# Reading mutations in a minibinder against CcmA

The target is CcmA from Cytophagales, an integral membrane protein involved in cell shape determination: MFNKLEEKKSATEMVSSTNVISKETKIVGDIRAAGNIRIEGQLEGLVESKTKIVIGDSATIKGNLQSPEMEISGKVEGEVTCSGTLYLTKTAVILGNISTQKLVIENGATFNGDCRMDAKAGMNSKSGPHEEKSQKQLVSA

The starting design is a 64-residue minibinder: MEYEAEEKGFTLRLSEKDDTIYYDITFDGEEYLSIRVPKEHFSPEVRRFFLRIFENAVREAERQ

Predicted starting complex, target first:
Amino acid sequence: MFNKLEEKKSATEMVSSTNVISKETKIVGDIRAAGNIRIEGQLEGLVESKTKIVIGDSATIKGNLQSPEMEISGKVEGEVTCSGTLYLTKTAVILGNISTQKLVIENGATFNGDCRMDAKAGMNSKSGPHEEKSQKQLVSA
Amino acid sequence: MEYEAEEKGFTLRLSEKDDTIYYDITFDGEEYLSIRVPKEHFSPEVRRFFLRIFENAVREAERQ
């Protein structure tokens, strides 16, 4: 048997394979993803995923992260809200607060702030989508 | 501004409202990526990143 996934990919899985913020990219704003999201660059604002957030060792985040699962190898200044498992690798630097159900910390990770092991309060369903028009092709500037 | 593209079940919408750029991708009717960026921070690098995400999603769908 091959070591490849044989199951059909859901929209969540397909989105995660394309949601990489490269180390030369800086985004100021909010990101919400149905699937996994990997960040190698800089972000200021909110990042939310319905499945998992991965912060690479070159990444710097200023703001808030929300996800059921997280793996952090980079620097985060702000609040990390995880409704399940948060994994801090040896290169992680967290300055701020952590709320999670489970916290796994590798030797070498730096954490300065408060940690609470009761993360149910931070996860919320999204407000409805913003207003949309049924426009399919609009060419204007 | 507004821009829409559709390919292989993905729909991309890019619009501007109240000095905010809205970038939304749906797949088969499901919303799965939404990014909001203040217009003053919508740099060429961010624009390139937005285009690359959509292109990669379509290419993955073509491969399977």

The site centers on the target's strand residues from Asn19 to Ala33, with a nearby helix carrying Ala11 and Met14. The binder's fourth strand pairs with the target: its Tyr32, Ser34 and Arg36 form backbone hydrogen bonds with target Ala34, Arg32 and Asp30, respectively. Between them, binder Leu33 and Ile35 rest on target Ala33 and Ile31. From the binder's helix, Val46 and Phe49 cover a hydrophobic patch made of target Val20, Ile21 and Ile27.

All structures here are computed, so read every effect on binding as a prediction rather than a measurement. Each mutant is built from and compared with the incumbent, the best design so far.

## p.Ile53Leu

What happens when Ile53 in the binder's helix becomes leucine?

The result is a predicted gain, and this mutant becomes the incumbent. Isoleucine grazes target Asn19, whereas leucine grazes target Val20, and the binder shifts its position. Such faint contacts explain little. Leucine lacks isoleucine's branch next to the backbone, so it may simply suit the helix better.

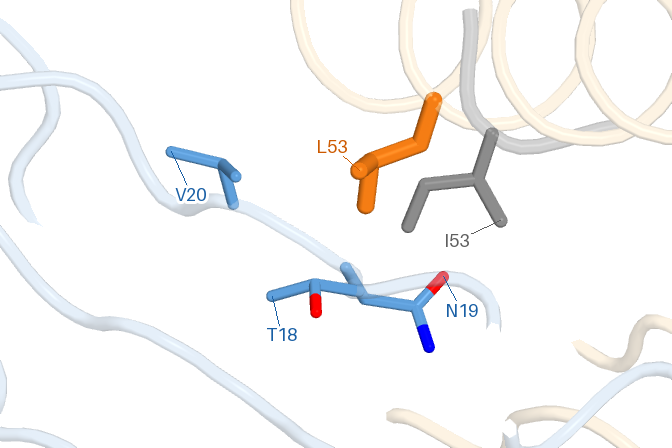
The p.Ile53Leu mutation, with the old side chain in gray, the new one in orange and target Thr18, Asn19 and Val20 in blue. Only one of the repeated predictions is pictured each time, with dashes for its possible hydrogen bonds; a bond that most other predictions lack is treated as absent in the text.

## p.Arg36Lys and p.Phe49Asn

How does the binder fare with lysine at strand position 36 and asparagine at helix position 49?

It is inferior by the score. Lys36 keeps the backbone bond to target Asp30 and also leans on that residue. Phe49 covers target Val20, Ile21, Thr25 and Ile27, but Asn49 holds only Thr25, adding a hydrogen bond. Although binder Phe50 now reaches target Ile27, uncovering the hydrophobic patch is a plausible cost. Neither mutation is tested alone.

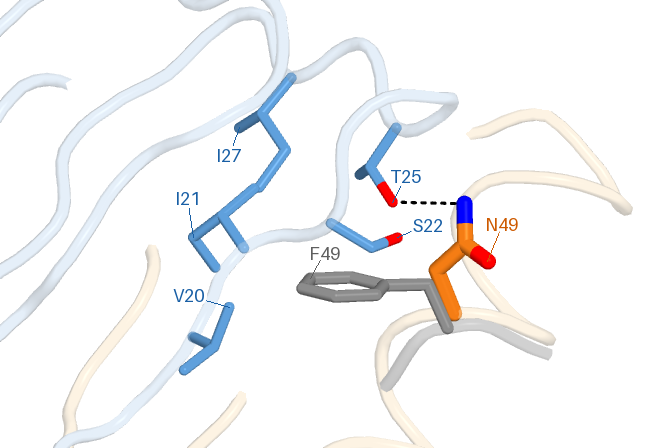
The p.Phe49Asn mutation beside target Val20, Ile21, Thr25 and Ile27.

## p.Phe10Gln

What follows from putting glutamine in place of Phe10, on the binder's second strand?

A large predicted loss follows. Phe10 has no lasting target contact in the incumbent, and Gln10 has none either. Elsewhere, the salt bridge from binder Glu31 to target Arg32 disappears. A polar side chain here may disturb the binder's own packing and affect the interface indirectly.

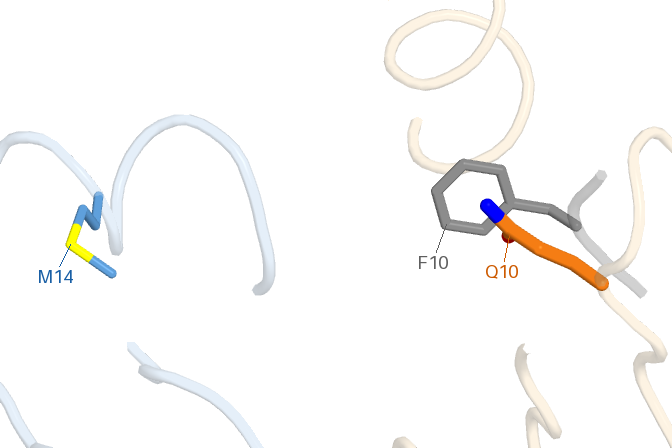
The p.Phe10Gln mutation with target Met14.

## p.His41Tyr

Does tyrosine in place of the binder's loop residue His41 alter the prediction?

The mutant is about level with the incumbent, which stays. Either ring lies against target Val28, suggesting that both supply the surface this contact needs. Binder Phe27 also picks up target Ala11, with no evident benefit.

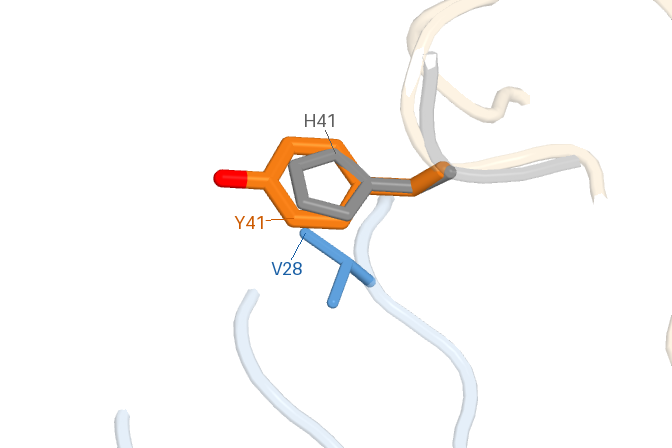
The p.His41Tyr mutation next to target Val28.

## p.Leu53Ala

What is the effect of shortening the binder's helix residue Leu53 to alanine?

Essentially no change is predicted, and leucine is retained. A glancing contact with target Val20 gives way to one with Asn19. Binder Phe27 and Tyr32 now meet target Ala11, and binder Glu45 meets target Thr25. Alanine and leucine both favor helices, which fits the idea that position 53 contributes more through conformation than through contact.

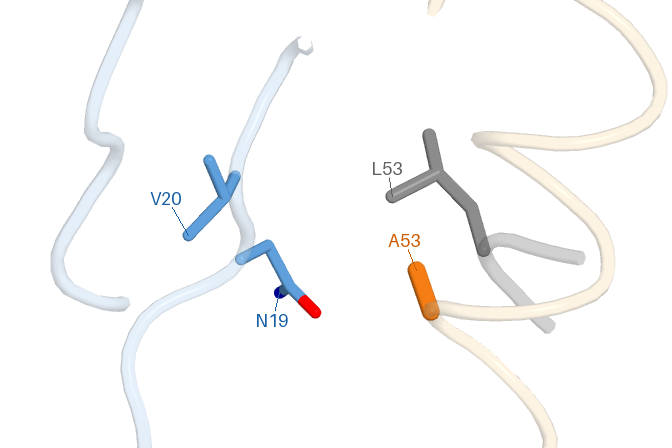
The p.Leu53Ala mutation near target Asn19 and Val20.

## p.Phe10Trp

How does tryptophan compare with phenylalanine at binder strand position 10?

Tryptophan is inferior by the score. Neither ring makes a persistent contact with the target, so the interface offers no explanation. The larger indole may fit less comfortably within the binder's fold.

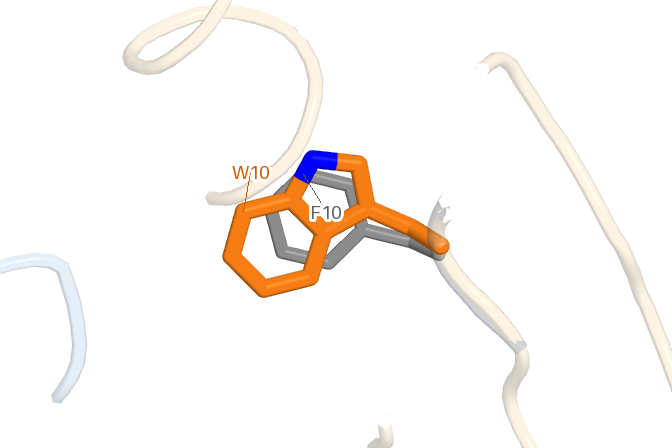
The p.Phe10Trp mutation, with the old binder overlaid on the new pose and no target residue near enough to draw.

## p.Ser34Leu and p.Val37Tyr

What if the binder's pairing strand takes leucine at 34 and tyrosine at 37?

Together they bring a large predicted loss. Position 34 keeps its backbone bond to target Arg32. Val37 only skims target Ile27, Val28 and Gly29, while Tyr37 presses on Ile27 and Val28 and hydrogen-bonds to the backbone of target Lys26. Added contacts therefore guarantee nothing. Accommodating the ring may strain the strand pairing, though the two mutations are not separated.

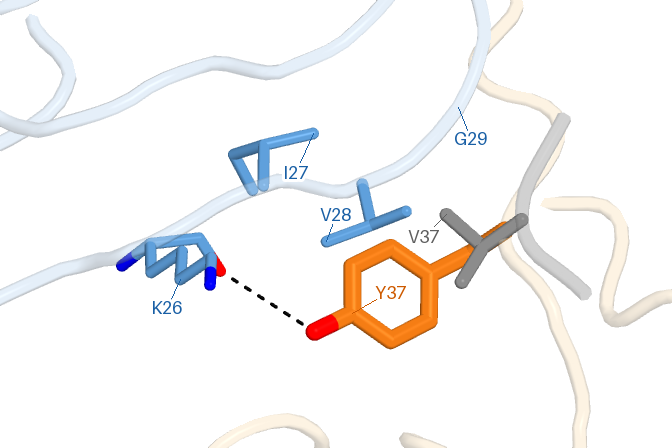
The p.Val37Tyr mutation alongside target Lys26, Ile27, Val28 and Gly29.

## p.Arg36Leu and p.Phe50Ala

Where does a mutant with leucine at strand position 36 and alanine at helix position 50 stand?

By the score, it is far inferior. Leu36 preserves the backbone bond to target Asp30 but removes a positive charge beside that acid. Ala50 gives up phenylalanine's light touch on target Ile27, and losing the ring could also hollow out the binder's core. Either mutation, or both, could be responsible.

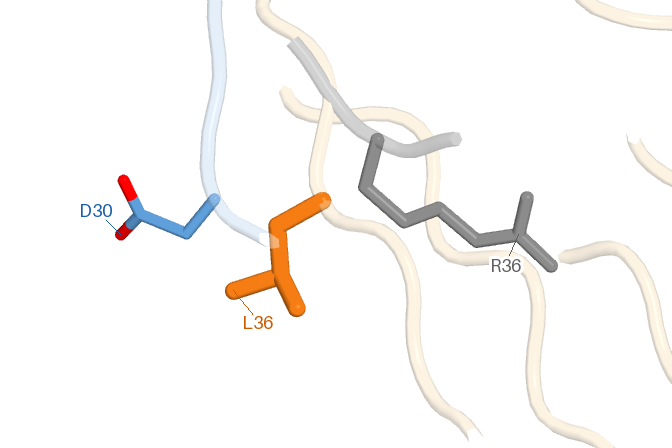
The p.Arg36Leu mutation opposite target Asp30.

## p.Ile35Leu

What comes of exchanging Ile35, in the binder's pairing strand, for its isomer leucine?

The predicted loss is large. Both side chains sit against target Ile31, and binder Phe27 even gains a contact with target Ala11, so the contacts do not account for it. Isoleucine's beta branch favors strands, and its shape may also fit this spot more closely.

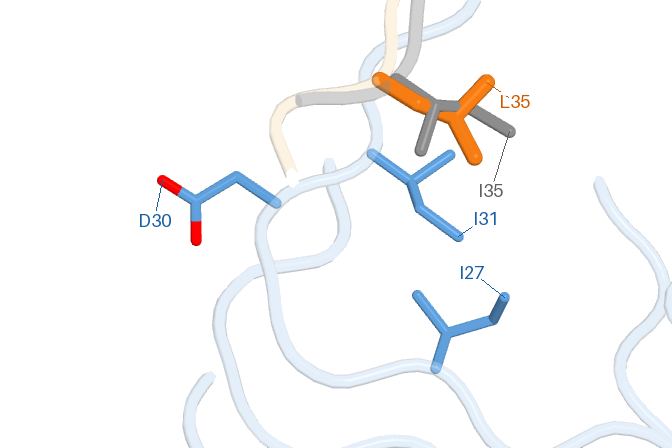
The p.Ile35Leu mutation with target Ile27, Asp30 and Ile31.

## p.Phe10Ile and p.Tyr32Asp

How do isoleucine at 10 and aspartate at 32, both on binder strands, affect the design?

They produce a predicted loss. Position 10 still has no stable contact with the target. Asp32 maintains the backbone bond to target Ala34 but lacks tyrosine's packing against target Asn19, and binder Glu31 loses its salt bridge to target Arg32. The missing tyrosine ring may matter, but position 10 is sensitive on its own, so the cause remains open.

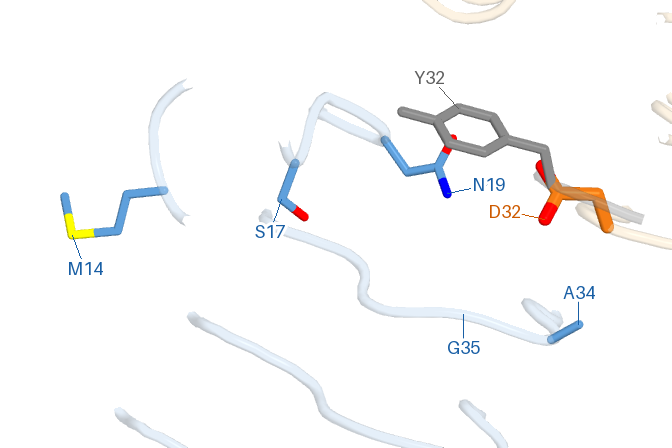
The p.Tyr32Asp mutation among target Met14, Ser17, Asn19 and Ala34.

## p.Leu33Tyr and p.Phe50Ile

What results from tyrosine at binder strand position 33 combined with isoleucine at helix position 50?

This mutant is far inferior by the score. Tyr33 stays on target Ala33 and adds a hydrogen bond to target Asn19, while Ile50 loses the faint contact with target Ile27. The binder moves, its Glu45 meeting target Thr25 and its Glu31 parting from target Arg32. Redistributing bulk between strand and helix may unsettle the fit.

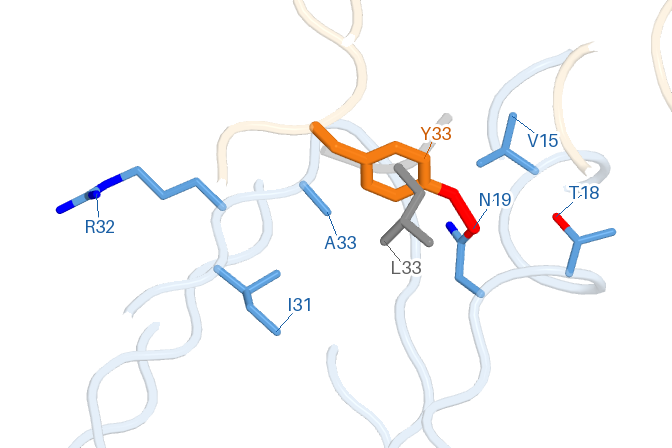
The p.Leu33Tyr mutation near target Asn19, Ile31, Arg32 and Ala33.

## p.Ser34Tyr

How does the binder's pairing strand respond to tyrosine in place of Ser34?

The outcome is roughly a tie, so serine stays. Tyr34 retains the backbone bond to target Arg32 and also lies against that residue, while binder Arg36 gains a salt bridge to target Asp30. There seems to be room for a ring here, but filling it brings no predicted advantage.

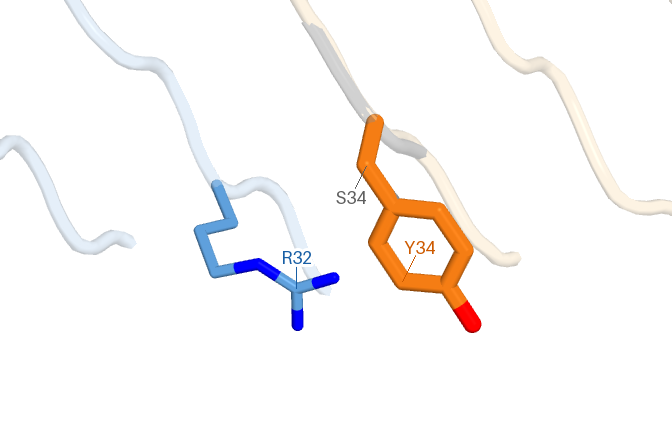
The p.Ser34Tyr mutation beside target Arg32, with the old binder overlaid on the new pose.

## p.Phe10Leu and p.Asp28Lys

What do leucine at binder strand position 10 and lysine at loop position 28 do together?

The mutant is superior by the score and becomes the incumbent, carrying both mutations along with Leu53. Like phenylalanine, Leu10 has no lasting target contact. Lys28 brushes target Glu13, whereas Asp28 has no regular partner on the target. A positive charge near that glutamate may help, and leucine may pack well within the binder, but neither mutation can claim the credit alone.

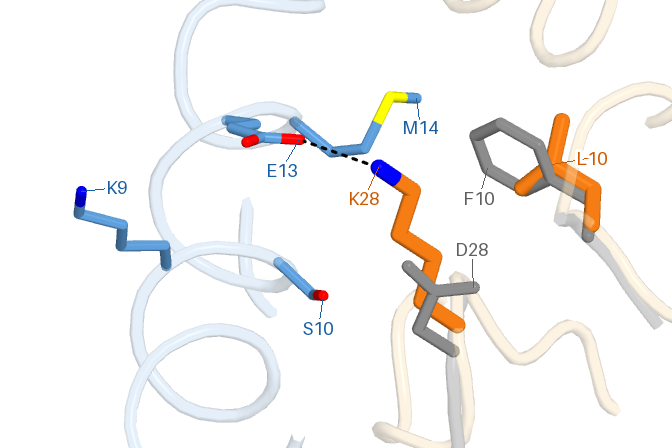
The p.Asp28Lys and p.Phe10Leu mutations with target Lys9, Ser10, Glu13 and Met14.

## p.Gln64Lys

What happens when the binder's C-terminal Gln64 becomes lysine?

There is a predicted loss. Glutamine lightly touches target Glu13 and Ser16, but lysine holds on to neither, and binder Tyr32 comes away from target Asn19. That lost packing may contribute. Placing a positive charge near target Glu13 is evidently not enough in itself.

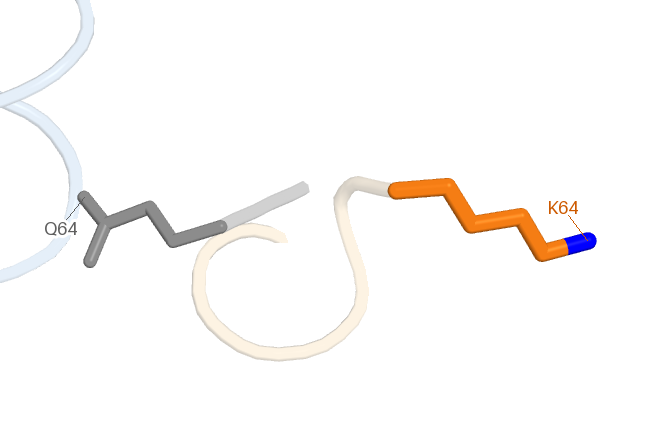
The p.Gln64Lys mutation, with the old binder overlaid on the new pose and no target residue within drawing range.

## p.Lys8Leu and p.Phe49Leu

How does the binder fare with leucine at both loop position 8 and helix position 49?

It comes out about even, and neither mutation is kept. Position 8 has no sustained target contact in either form. Leu49 still covers target Ile21, Thr25 and Ile27 but misses Val20. Binder Leu53 settles on target Asn19, while binder Val46 leaves target Ile27. Unlike asparagine, leucine may preserve enough hydrophobic cover, although an offsetting effect from position 8 is possible.

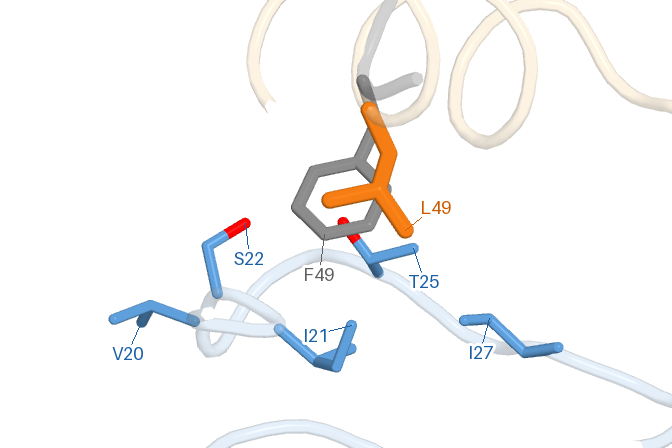
The p.Phe49Leu mutation beside target Val20, Ile21, Thr25 and Ile27.

## p.Ile35Leu with Leu10 and Lys28 present

What does leucine at binder strand position 35 do in the current incumbent?

Once again it causes a large predicted loss. The contact with target Ile31 persists, but binder Tyr32 and Leu33 both lose their packing against target Asn19. The same outcome in two backgrounds strengthens the inference that isoleucine's shape or strand preference matters here.

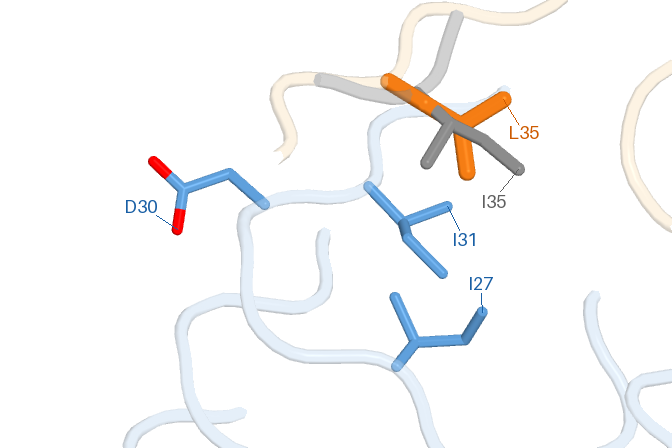
The p.Ile35Leu mutation near target Ile27, Asp30 and Ile31.

## p.Leu53Tyr

What is the effect of tyrosine at binder helix position 53?

It proves far inferior by the score. Leucine only grazes target Asn19 and Val20, whereas tyrosine rests on Asn19 and hydrogen-bonds to it. Meanwhile, binder Tyr32 trades target Asn19 for Val15, and binder Phe49 loses target Thr25. Since alanine is tolerated here, the likely problem is a bulky ring displacing its neighbors.

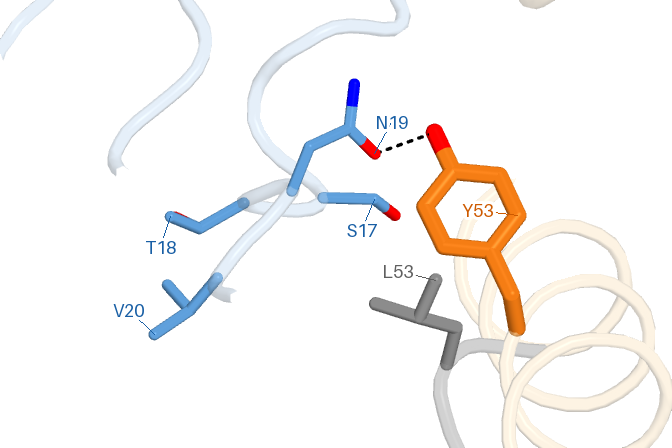
The p.Leu53Tyr mutation with target Ser17, Thr18, Asn19 and Val20.

## p.Leu33Tyr

How does tyrosine at binder strand position 33 perform as a single mutation?

It gives a predicted loss. Leu33 contacts target Asn19 and Ala33, but Tyr33 keeps only Ala33. The binder shifts, its Tyr32 leaving target Asn19 and its Phe49 leaving target Thr25. Both mutants containing Tyr33 change pose, which suggests that the ring is too large for this space.

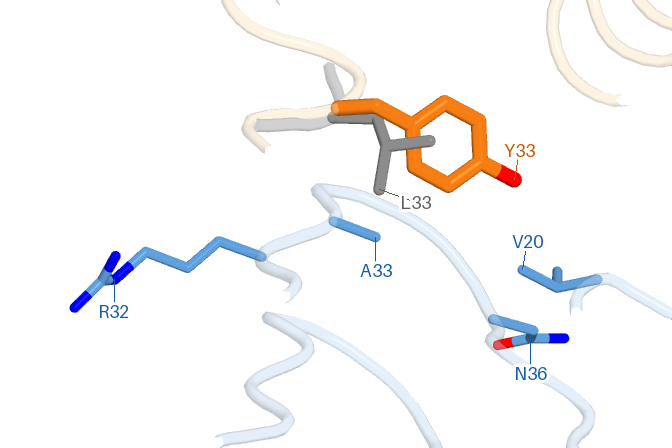
The p.Leu33Tyr mutation near target Val20, Arg32, Ala33 and Asn36, with the old binder overlaid on the new pose.

## p.Glu30Val

What changes when Glu30, on the binder's fourth strand, becomes valine?

The prediction is about the same, and the incumbent stays. Glutamate makes a marginal contact with target Ala11, and valine makes no consistent one. The position appears peripheral to the interface.

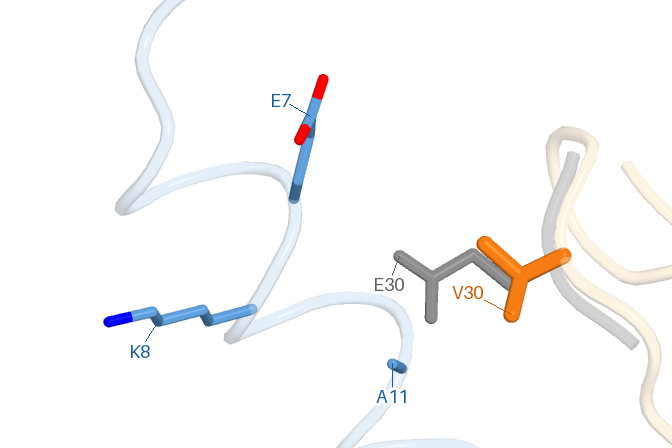
The p.Glu30Val mutation with target Glu7, Lys8 and Ala11.

## The resulting design

The best design overall combines p.Phe10Leu, p.Asp28Lys and p.Ile53Leu: MEYEAEEKGLTLRLSEKDDTIYYDITFKGEEYLSIRVPKEHFSPEVRRFFLRLFENAVREAERQ

It shows a large predicted gain over the start, and its interface is modeled with confidence. None of the three mutated residues is a main contact, so they may act by supporting the existing interface.

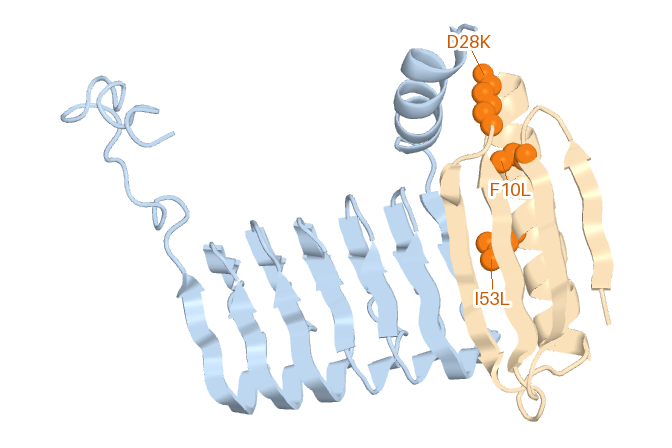
The final complex, with the target in pale blue, the binder in pale orange and side chains that differ from the start as orange spheres.

## What CcmA wants from a binder

The predictions favor a strand whose positions 32, 34 and 36 pair through the backbone with target Ala34, Arg32 and Asp30. Along it, they prefer isoleucine at 35 against target Ile31, leucine at 33 against target Asn19 and Ala33, and probably tyrosine at 32, which reaches target Met14, Ser17 and Asn19. Binder Glu31 and Arg36 complement the charges of target Arg32 and Asp30. Binder position 34 accepts serine or tyrosine, and position 41 accepts histidine or tyrosine against target Val28.

On the binder's helix, the models favor a hydrophobic residue at 49 over target Ile21 and Ile27, and leucine or alanine at 53. Keeping binder Phe50 looks prudent, though the evidence comes only from double mutants. Elsewhere in the binder, they favor Leu10 with Lys28 as a pair, and glutamine over lysine at 64.

The predictions argue against leucine at binder position 35, tyrosine at 33 or 53, and glutamine or tryptophan at 10. Asparagine at 49 and tyrosine at 37 are suspect with less certainty. On this surface, preserving the modeled hydrophobic fit appears to count for more than adding a side-chain hydrogen bond.